Target, a bacterial Ig-like domain-containing protein from a Marinimicrobia bacterium: MLDSIPPFLWLTYPENNDTLTKLHPVAGLAIDDGGIDSVILHLDSFLVQKQVTAGYYDFILNTTQFADTNEHRIFVTAFDTIGNTASSDTVVVYFDQSRGYPPLVEITTIEYDSVLMQINWQQSHISDFSHYLLSAVDSIGGDTIDIVEVTMIDTPLVNINEYNPSKPRWYWVTVVDTFGFTAAGQLTKVLDAPPIPSKFLYIKHENQSFHMIWNRNKRRISLNMYYMAVLMMILQVLQNY

Starting minibinder, 70 residues forming two helices: SKEEELEDLERQKREWAKDIYNAIKKVAELRKEGKFSDKEARKYVRQLLQILRAVYEEYKRLVKEVEEEE

Co-folded model of the target and the binder:
Amino acid sequence: MLDSIPPFLWLTYPENNDTLTKLHPVAGLAIDDGGIDSVILHLDSFLVQKQVTAGYYDFILNTTQFADTNEHRIFVTAFDTIGNTASSDTVVVYFDQSRGYPPLVEITTIEYDSVLMQINWQQSHISDFSHYLLSAVDSIGGDTIDIVEVTMIDTPLVNINEYNPSKPRWYWVTVVDTFGFTAAGQLTKVLDAPPIPSKFLYIKHENQSFHMIWNRNKRRISLNMYYMAVLMMILQVLQNY
Amino acid sequence: SKEEELEDLERQKREWAKDIYNAIKKVAELRKEGKFSDKEARKYVRQLLQILRAVYEEYKRLVKEVEEEE
Repeated sequence: MLDSIPPFLWLTYPENNDTLTKLHPVAGLAIDDGGIDSVILHLDSFLVQKQVTAGYYDFILNTTQFADTNEHRIFVTAFDTIGNTASSDTVVVYFDQSRGYPPLVEITTIEYDSVLMQINWQQSHISDFSHYLLSAVDSIGGDTIDIVEVTMIDTPLVNINEYNPSKPRWYWVTVVDTFGFTAAGQLTKVLDAPPIPSKFLYIKHENQSFHMIWNRNKRRISLNMYYMAVLMMILQVLQNY
Repeated sequence: SKEEELEDLERQKREWAKDIYNAIKKVAELRKEGKFSDKEARKYVRQLLQILRAVYEEYKRLVKEVEEEE
């Protein structure tokens, strides 16, 4: 009926800069007024998989078959029932088969004055980031002291008020991902007064509220009672955070 | 008109998809924050994708109804 409007296409999982391992889902949505015939998964320059689908797609990508530790580009192409095509935005991902261990970060500077010690480290870029953990020992082979968790990936620094520059202490930072995998950097010994502290950088994310009901007019796209109940349960869980 | 109704259905489809996509992003974010286990996060994402499928299937059904009214 309508002219040849191409499909609208969304790649919902993975997200840009995600690190993928082993068998990983690639999923999303294709929407077209004339209907969707199929969706093709592209990885770099390869056509990897195809689904004949009604509009949503849920591929399982085997990341072990491709170059590790490299950038990879994922996008999908949808075909509607009359032969029009569209492609999603491209997401850049990284494959890492090291059993899910995140890349480590190293302390870059430790600066102090008579009041504060600031420890800076390399920013992590993992998509499944949980936190940094700053740890220390007062002697090689001594008990680990966990000092602070830093939950903002883009704030790879901490200020410490209570330090004794006349006693050695060794610090390191551990990256922890949401799967509980960790990677610890090398120990850095501290004995001296610091230079001027590094600039503090803010990155803030603010999620939008999910709007369940905003429909109007004649026909409405509505879910059956089971799917509505599941959706409402999930949204209630998400709102607790 | 028929064309107006089809445009409205397509708009609804996009808005449902966007809302479900945003929920998937929130689950992934909470997984990164350590507030969900891997198992919980994968369960929620799978359920949200099933819901998204249901939205698309309902969209197709309604489009067919509109087109069949002649």

The site combines a strand surface, including target Trp10, Tyr13, Leu29 and Tyr56, with a loop around Arg219 and Ile221 and a largely hydrophobic helix from Tyr227 to Leu238. Structures and outcomes alike come from computing and comparing predicted complexes, not from measurement. Each variant is built on the best design so far, the parent.

## Variant 1: K35R/Q50E/Y56R

Binder Lys35 sits in the connecting loop, and Gln50 and Tyr56 in helix 2. The starting design has no reliable placement on the target, so their contacts are unknown. Predicted verdict: neutral. The variant cannot be placed reliably either, and the parent stays.

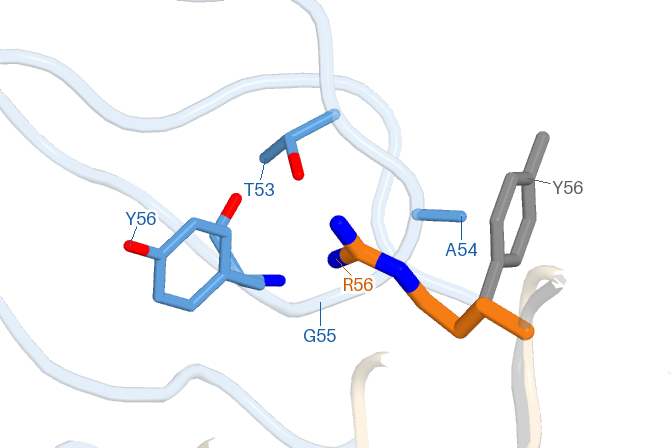
Y56R near target Thr53, Ala54 and Tyr56, with the parent overlaid on the new pose (old side chain gray, new one orange, target residues blue). These views use one predicted model apiece and draw its polar contacts as dashes; some don't hold up in repeat predictions, and the text doesn't count them.

## Variant 2: D8E/Y21E

Binder Asp8 and Tyr21, both in helix 1 and without assignable partners, become glutamates. Relative to the parent, the variant is predicted to bind about the same. Glu8 grazes target Asn217 and Glu21 rests against target Ile31, but these contacts bring no clear advantage and neither mutation is kept.

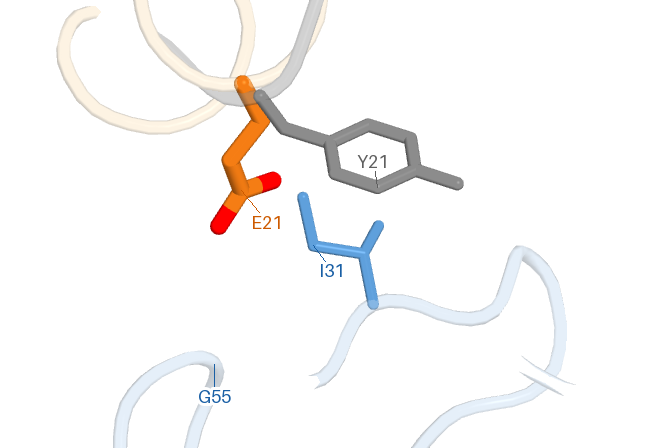
Y21E beside target Ile31 and Gly55, with the parent overlaid on the new pose.

## Variant 3: K32R/V55A

This keeps the positive charge at Lys32 in helix 1 and trims Val55 in helix 2, neither with known contacts. The modelled association is essentially unaltered. Arg32 finds no lasting partner, and Ala55 only brushes target Ile221 and Leu223, probably too little to anchor the binder. The parent stays.

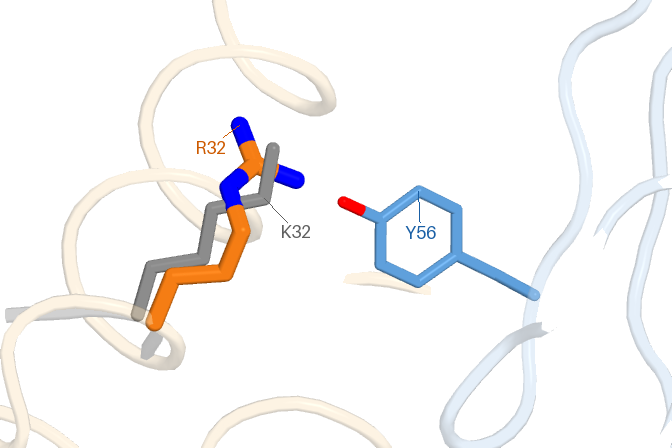
K32R near target Tyr56, with the parent overlaid on the new pose.

## Variant 4: G34A/E65Q

Loop Gly34 gains a methyl group and Glu65 in helix 2 loses its charge, again with no established contacts. With these mutations, the complex is expected to form about as readily. Its arrangement remains uncertain, and both are dropped.

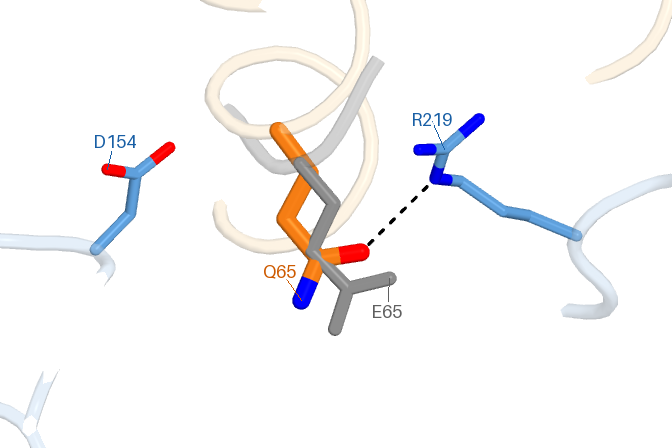
E65Q near target Asp154 and Arg219, with the parent overlaid on the new pose.

## Variant 5: Q47M/Q50W

Two helix 2 glutamines without known partners become hydrophobic. Computed verdict: neutral. The extra nonpolar surface does not settle the binder into a defined position, so the starting design remains the parent.

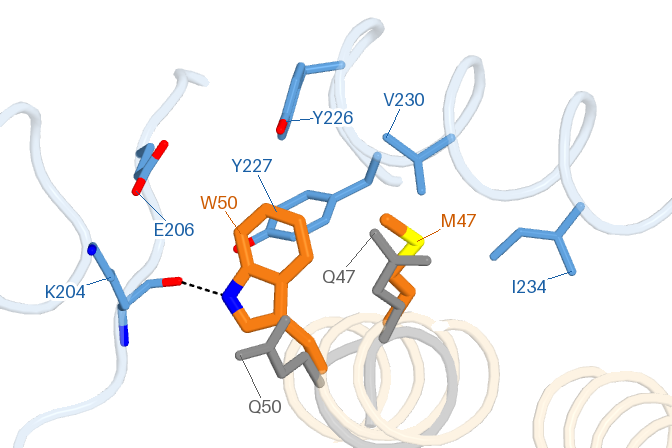
Q47M/Q50W near target Tyr226, Tyr227, Val230 and Ile234, with the parent overlaid on the new pose.

## Variant 6: D19L/V45S/Y59W

The mutations replace Asp19 in helix 1 and Val45 and Tyr59 in helix 2, none with assignable contacts. The prediction is that this variant binds better than the parent, and all three carry forward.

Trp59 packs against target Ile221, Leu19 lightly touches target Leu231 and Leu235, and Ser45 has no consistent partner. A broad indole against isoleucine and the removal of a charge beside two leucines are both plausible benefits, but their effects cannot be separated.

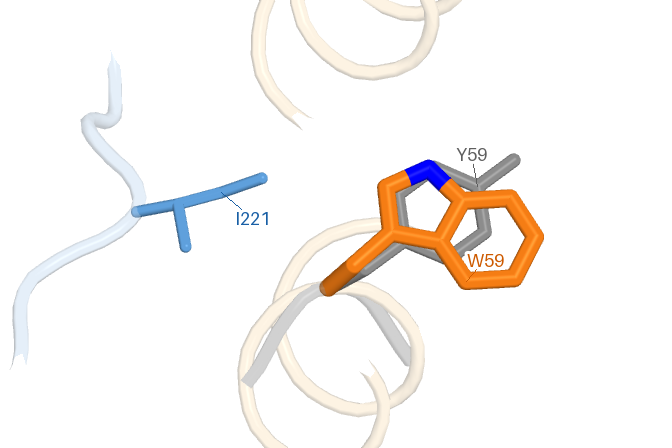
Y59W beside target Ile221, with the previous parent overlaid on the new pose.

## Variant 7: E5W/Q12Y

In helix 1, Glu5 forms a salt bridge with target Arg219. Gln12 hydrogen bonds to the backbone of target Arg219 and Ile221 and lies against Arg220 and Ile221. Making both aromatic weakens the predicted association, and the variant is dropped.

The binder loses its defined placement. Tryptophan cannot replace the charge pair, and tyrosine probably cannot reproduce the bonding geometry of the glutamine amide.

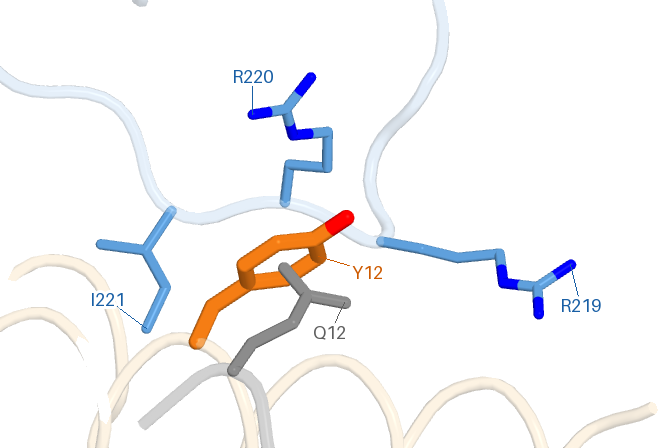
Q12Y beside target Arg219, Arg220 and Ile221.

## Variant 8: L9F/V55I

Leu9 in helix 1 rests on target Arg219, and Val55 in helix 2 on target Leu223. If both are enlarged, the complex is expected to form less readily, so the parent stays. No dependable pose emerges to explain why, though one or both positions may lack room for extra bulk.

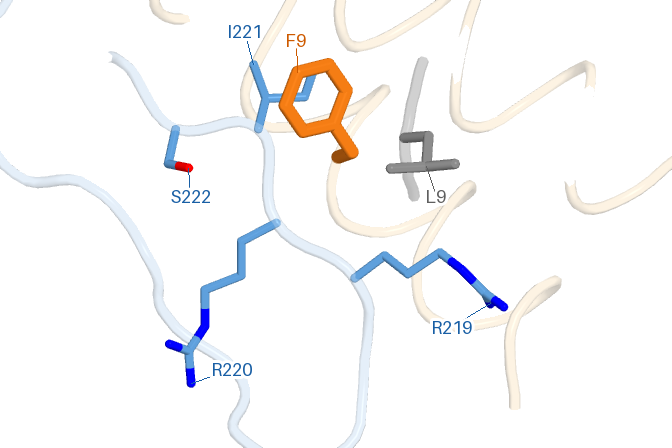
L9F near target Arg219 through Ser222, with the variant overlaid on the parent's pose.

## Variant 9: Q12I/E69Y

Binder Gln12 bonds to the target loop's backbone, while Glu69, in the binder's tail, pairs with target Arg219. Predicted verdict: loss. The placement becomes uncertain and neither mutation is kept.

Isoleucine has no side-chain hydrogen bonds to offer, and tyrosine removes a negative charge. Both Gln12 replacements appear in poorer variants, suggesting that the amide matters, although each also gives up a salt bridge elsewhere.

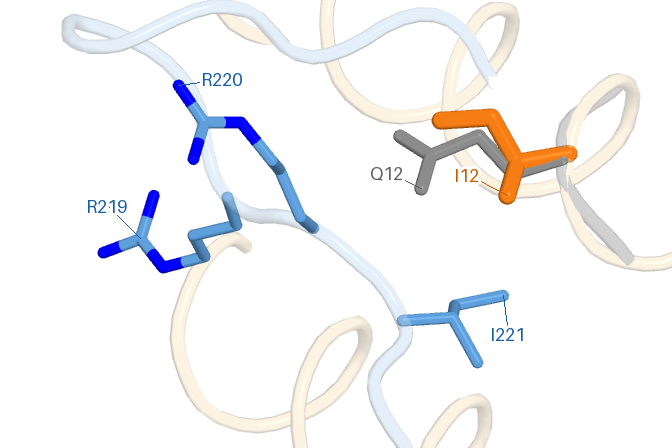
Q12I near target Arg219, Arg220 and Ile221, with the variant overlaid on the parent's pose.

## Variant 10: K13I/V27Y/V55I

In helix 1, Lys13 skims target Ile221 and Val27 meets target Leu238. Val55 in helix 2 contacts target Leu223. Relative to the parent, the variant is predicted to bind far worse and is discarded.

It has no reliable pose, but tyrosine may crowd the target helix where valine fits. V55I also recurs from variant 8, which makes it suspect without isolating its effect.

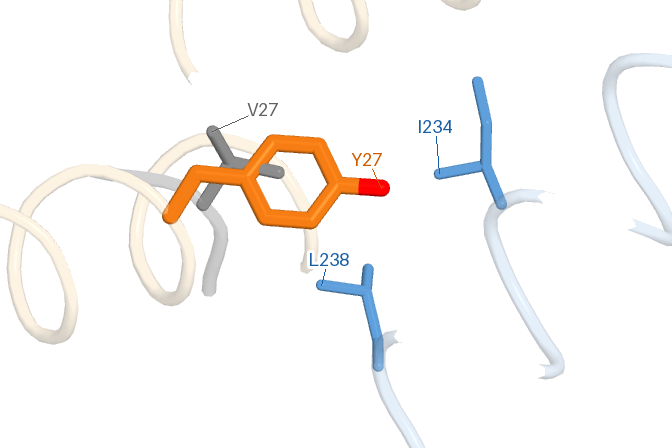
V27Y near target Ile234 and Leu238, with the variant overlaid on the parent's pose.

## Variant 11: E57K/K60H

Glu57 and Lys60 lie about a turn apart in helix 2, and neither holds a steady target contact. Replacing them strengthens the modelled association, making this the new parent.

Lys57 packs against target Tyr13 and forms a salt bridge with target Glu15. His60 hydrogen bonds to that tyrosine and nestles among target Tyr13, His24 and Pro25. The charge reversal and the polar ring probably both suit this patch.

The pose also shifts, bringing binder Lys13 into a salt bridge with target Asp58 and binder Ala17 against target Tyr56. One possible cost is that binder Glu10 now sits near the similarly charged Asp58.

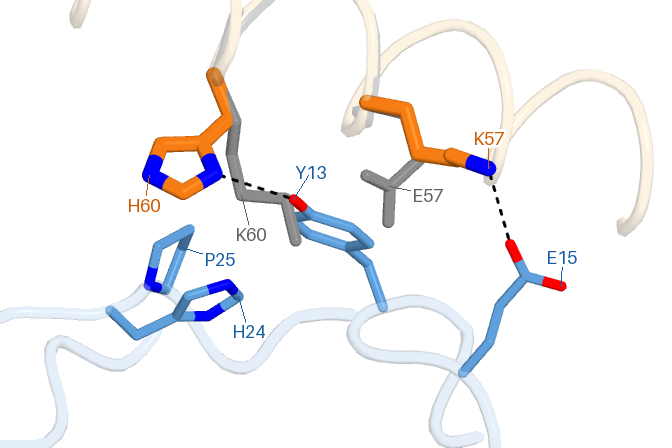
E57K/K60H beside target Tyr13, Glu15, His24 and Pro25, with the previous parent overlaid on the new pose.

## Variant 12: Y21I/A28I/L48W

Tyr21 in helix 1 covers target Leu29, Ile31, Gly55 and Tyr56 and hydrogen bonds to the backbone of target Ala54. Binder Ala28 has no regular partner, and Leu48 in helix 2 touches target Ile234. With these mutations, the complex is expected to form far less readily, and the parent stays.

No clear pose survives. Isoleucine lacks tyrosine's ring and hydroxyl, and tryptophan may overfill the space at position 48, so either could contribute.

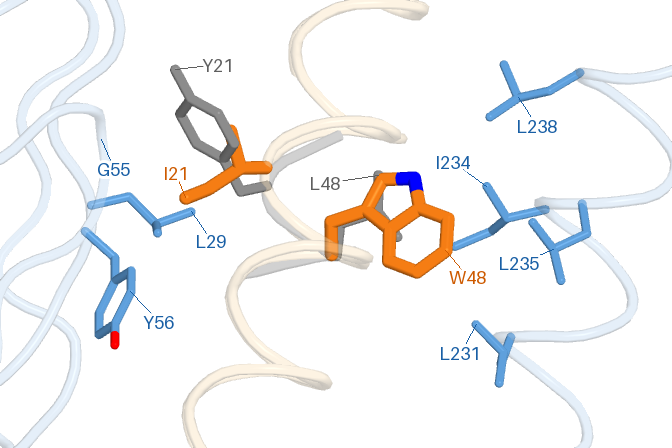
Y21I/L48W among target Leu29, Tyr56, Leu231, Ile234 and Leu238.

## Variant 13: S45I/L52F

In helix 2, Ser45 has no stable partner and Leu52 contacts target Leu29. Computed verdict: a large gain. Both mutations carry forward.

Ile45 now packs against target Trp10, while Phe52 spreads over target Thr12, Ala27, Gly28, Leu29 and Tyr56. The small alanine and glycine probably leave a shallow space that a flat ring fills well, though the credit belongs to the pair of mutations.

Elsewhere, binder Trp16, Leu19 and Ile24 gain packing with target Met228, Leu235 and Leu29, respectively. Binder Arg53 loses a hydrogen bond to the backbone of target Thr12, apparently an affordable trade.

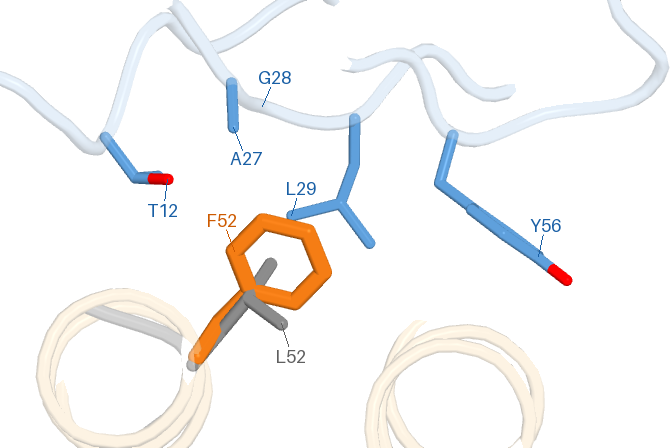
L52F beside target Thr12, Ala27, Gly28, Leu29 and Tyr56.

## Variant 14: E5D/L30W

Toward opposite ends of helix 1, Glu5 pairs with target Arg219 and Leu30 leans on target Tyr241. Relative to the parent, the variant is predicted to bind worse and is not kept.

Asp5 retains the salt bridge, and Trp30 reaches target Val237 and Leu238 as well as Tyr241. However, binder Tyr21, Gln47 and Ile51 lose their respective contacts with target Ile31, Ile234 and Leu223. The larger ring or the shorter acid may disturb how the rest of the binder seats.

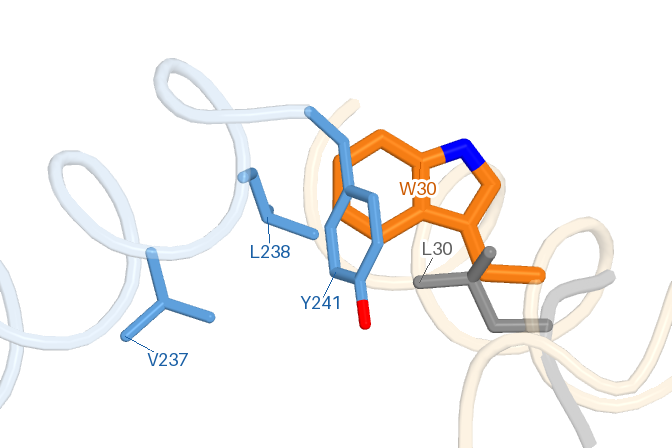
L30W beside target Val237, Leu238 and Tyr241.

## Variant 15: K26F/Y56N/E67Y

Lys26 in helix 1 lies against target Leu238. In helix 2, the binder's Tyr56 packs with target Tyr13, Ala27 and Asp58 and hydrogen bonds to that aspartate, while Glu67 touches target Ser127. The mutations greatly weaken the predicted association, so the parent stays.

Phe26 adds target Tyr241 to its contacts, but Tyr67 has no steady partner. Asn56 keeps target Tyr13 and hydrogen bonds to Thr12, giving up Ala27 and Asp58. Binder Lys13 replaces Lys18 against target Tyr56, and binder Trp16 and Leu19 lose target Met228 and Leu235. Removing the ring and its bond to Asp58 is a plausible cause, though not an isolated one.

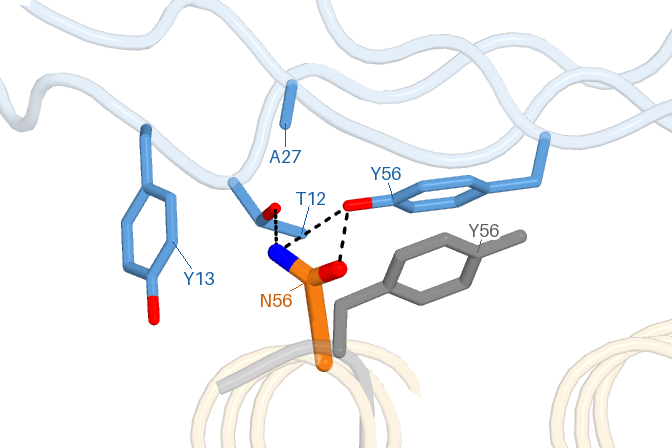
Y56N near target Thr12, Tyr13, Ala27 and Tyr56, with the parent overlaid on the new pose.

The best design overall is variant 13, which differs from the start by D19L/V45I/L52F/E57K/Y59W/K60H. It has a confidently modelled interface and is predicted to bind far better than the starting design.

Its sequence: SKEEELEDLERQKREWAKLIYNAIKKVAELRKEGKFSDKEARKYIRQLLQIFRAVYKEWHRLVKEVEEEE

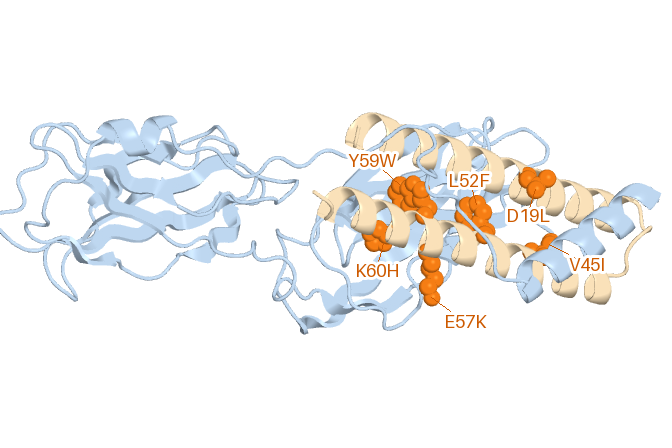
The final complex, with the target pale blue, the binder pale orange and side chains that differ from the start as orange spheres.

The predictions favor a binder that engages the target's strands, loop and helix together. Against the strands, that means aromatics at binder positions 21, 52 and 56 and isoleucines at 24 and 45. Around them, binder His60 bonds to target Tyr13, and positive side chains at 13, 53 and 57 meet target Asp58 and Glu15.

At the target loop, the favored arrangement has binder Gln12 bonding to the backbone, tryptophans at 16 and 59 against Ile221, and acids at 5, 65 and 69 around Arg219. Target Leu223 and the helix beyond it are met by moderately sized aliphatic residues at binder positions 19, 27, 48, 51 and 55.

The predictions argue against removing binder Gln12, Tyr21, Tyr56 or the acids facing Arg219, and against adding bulk at 9, 27, 30, 48 or 55, although each warning rests on combined mutations. They favor adding hydrophobic packing and matching charges over the strands while keeping the existing contacts seated.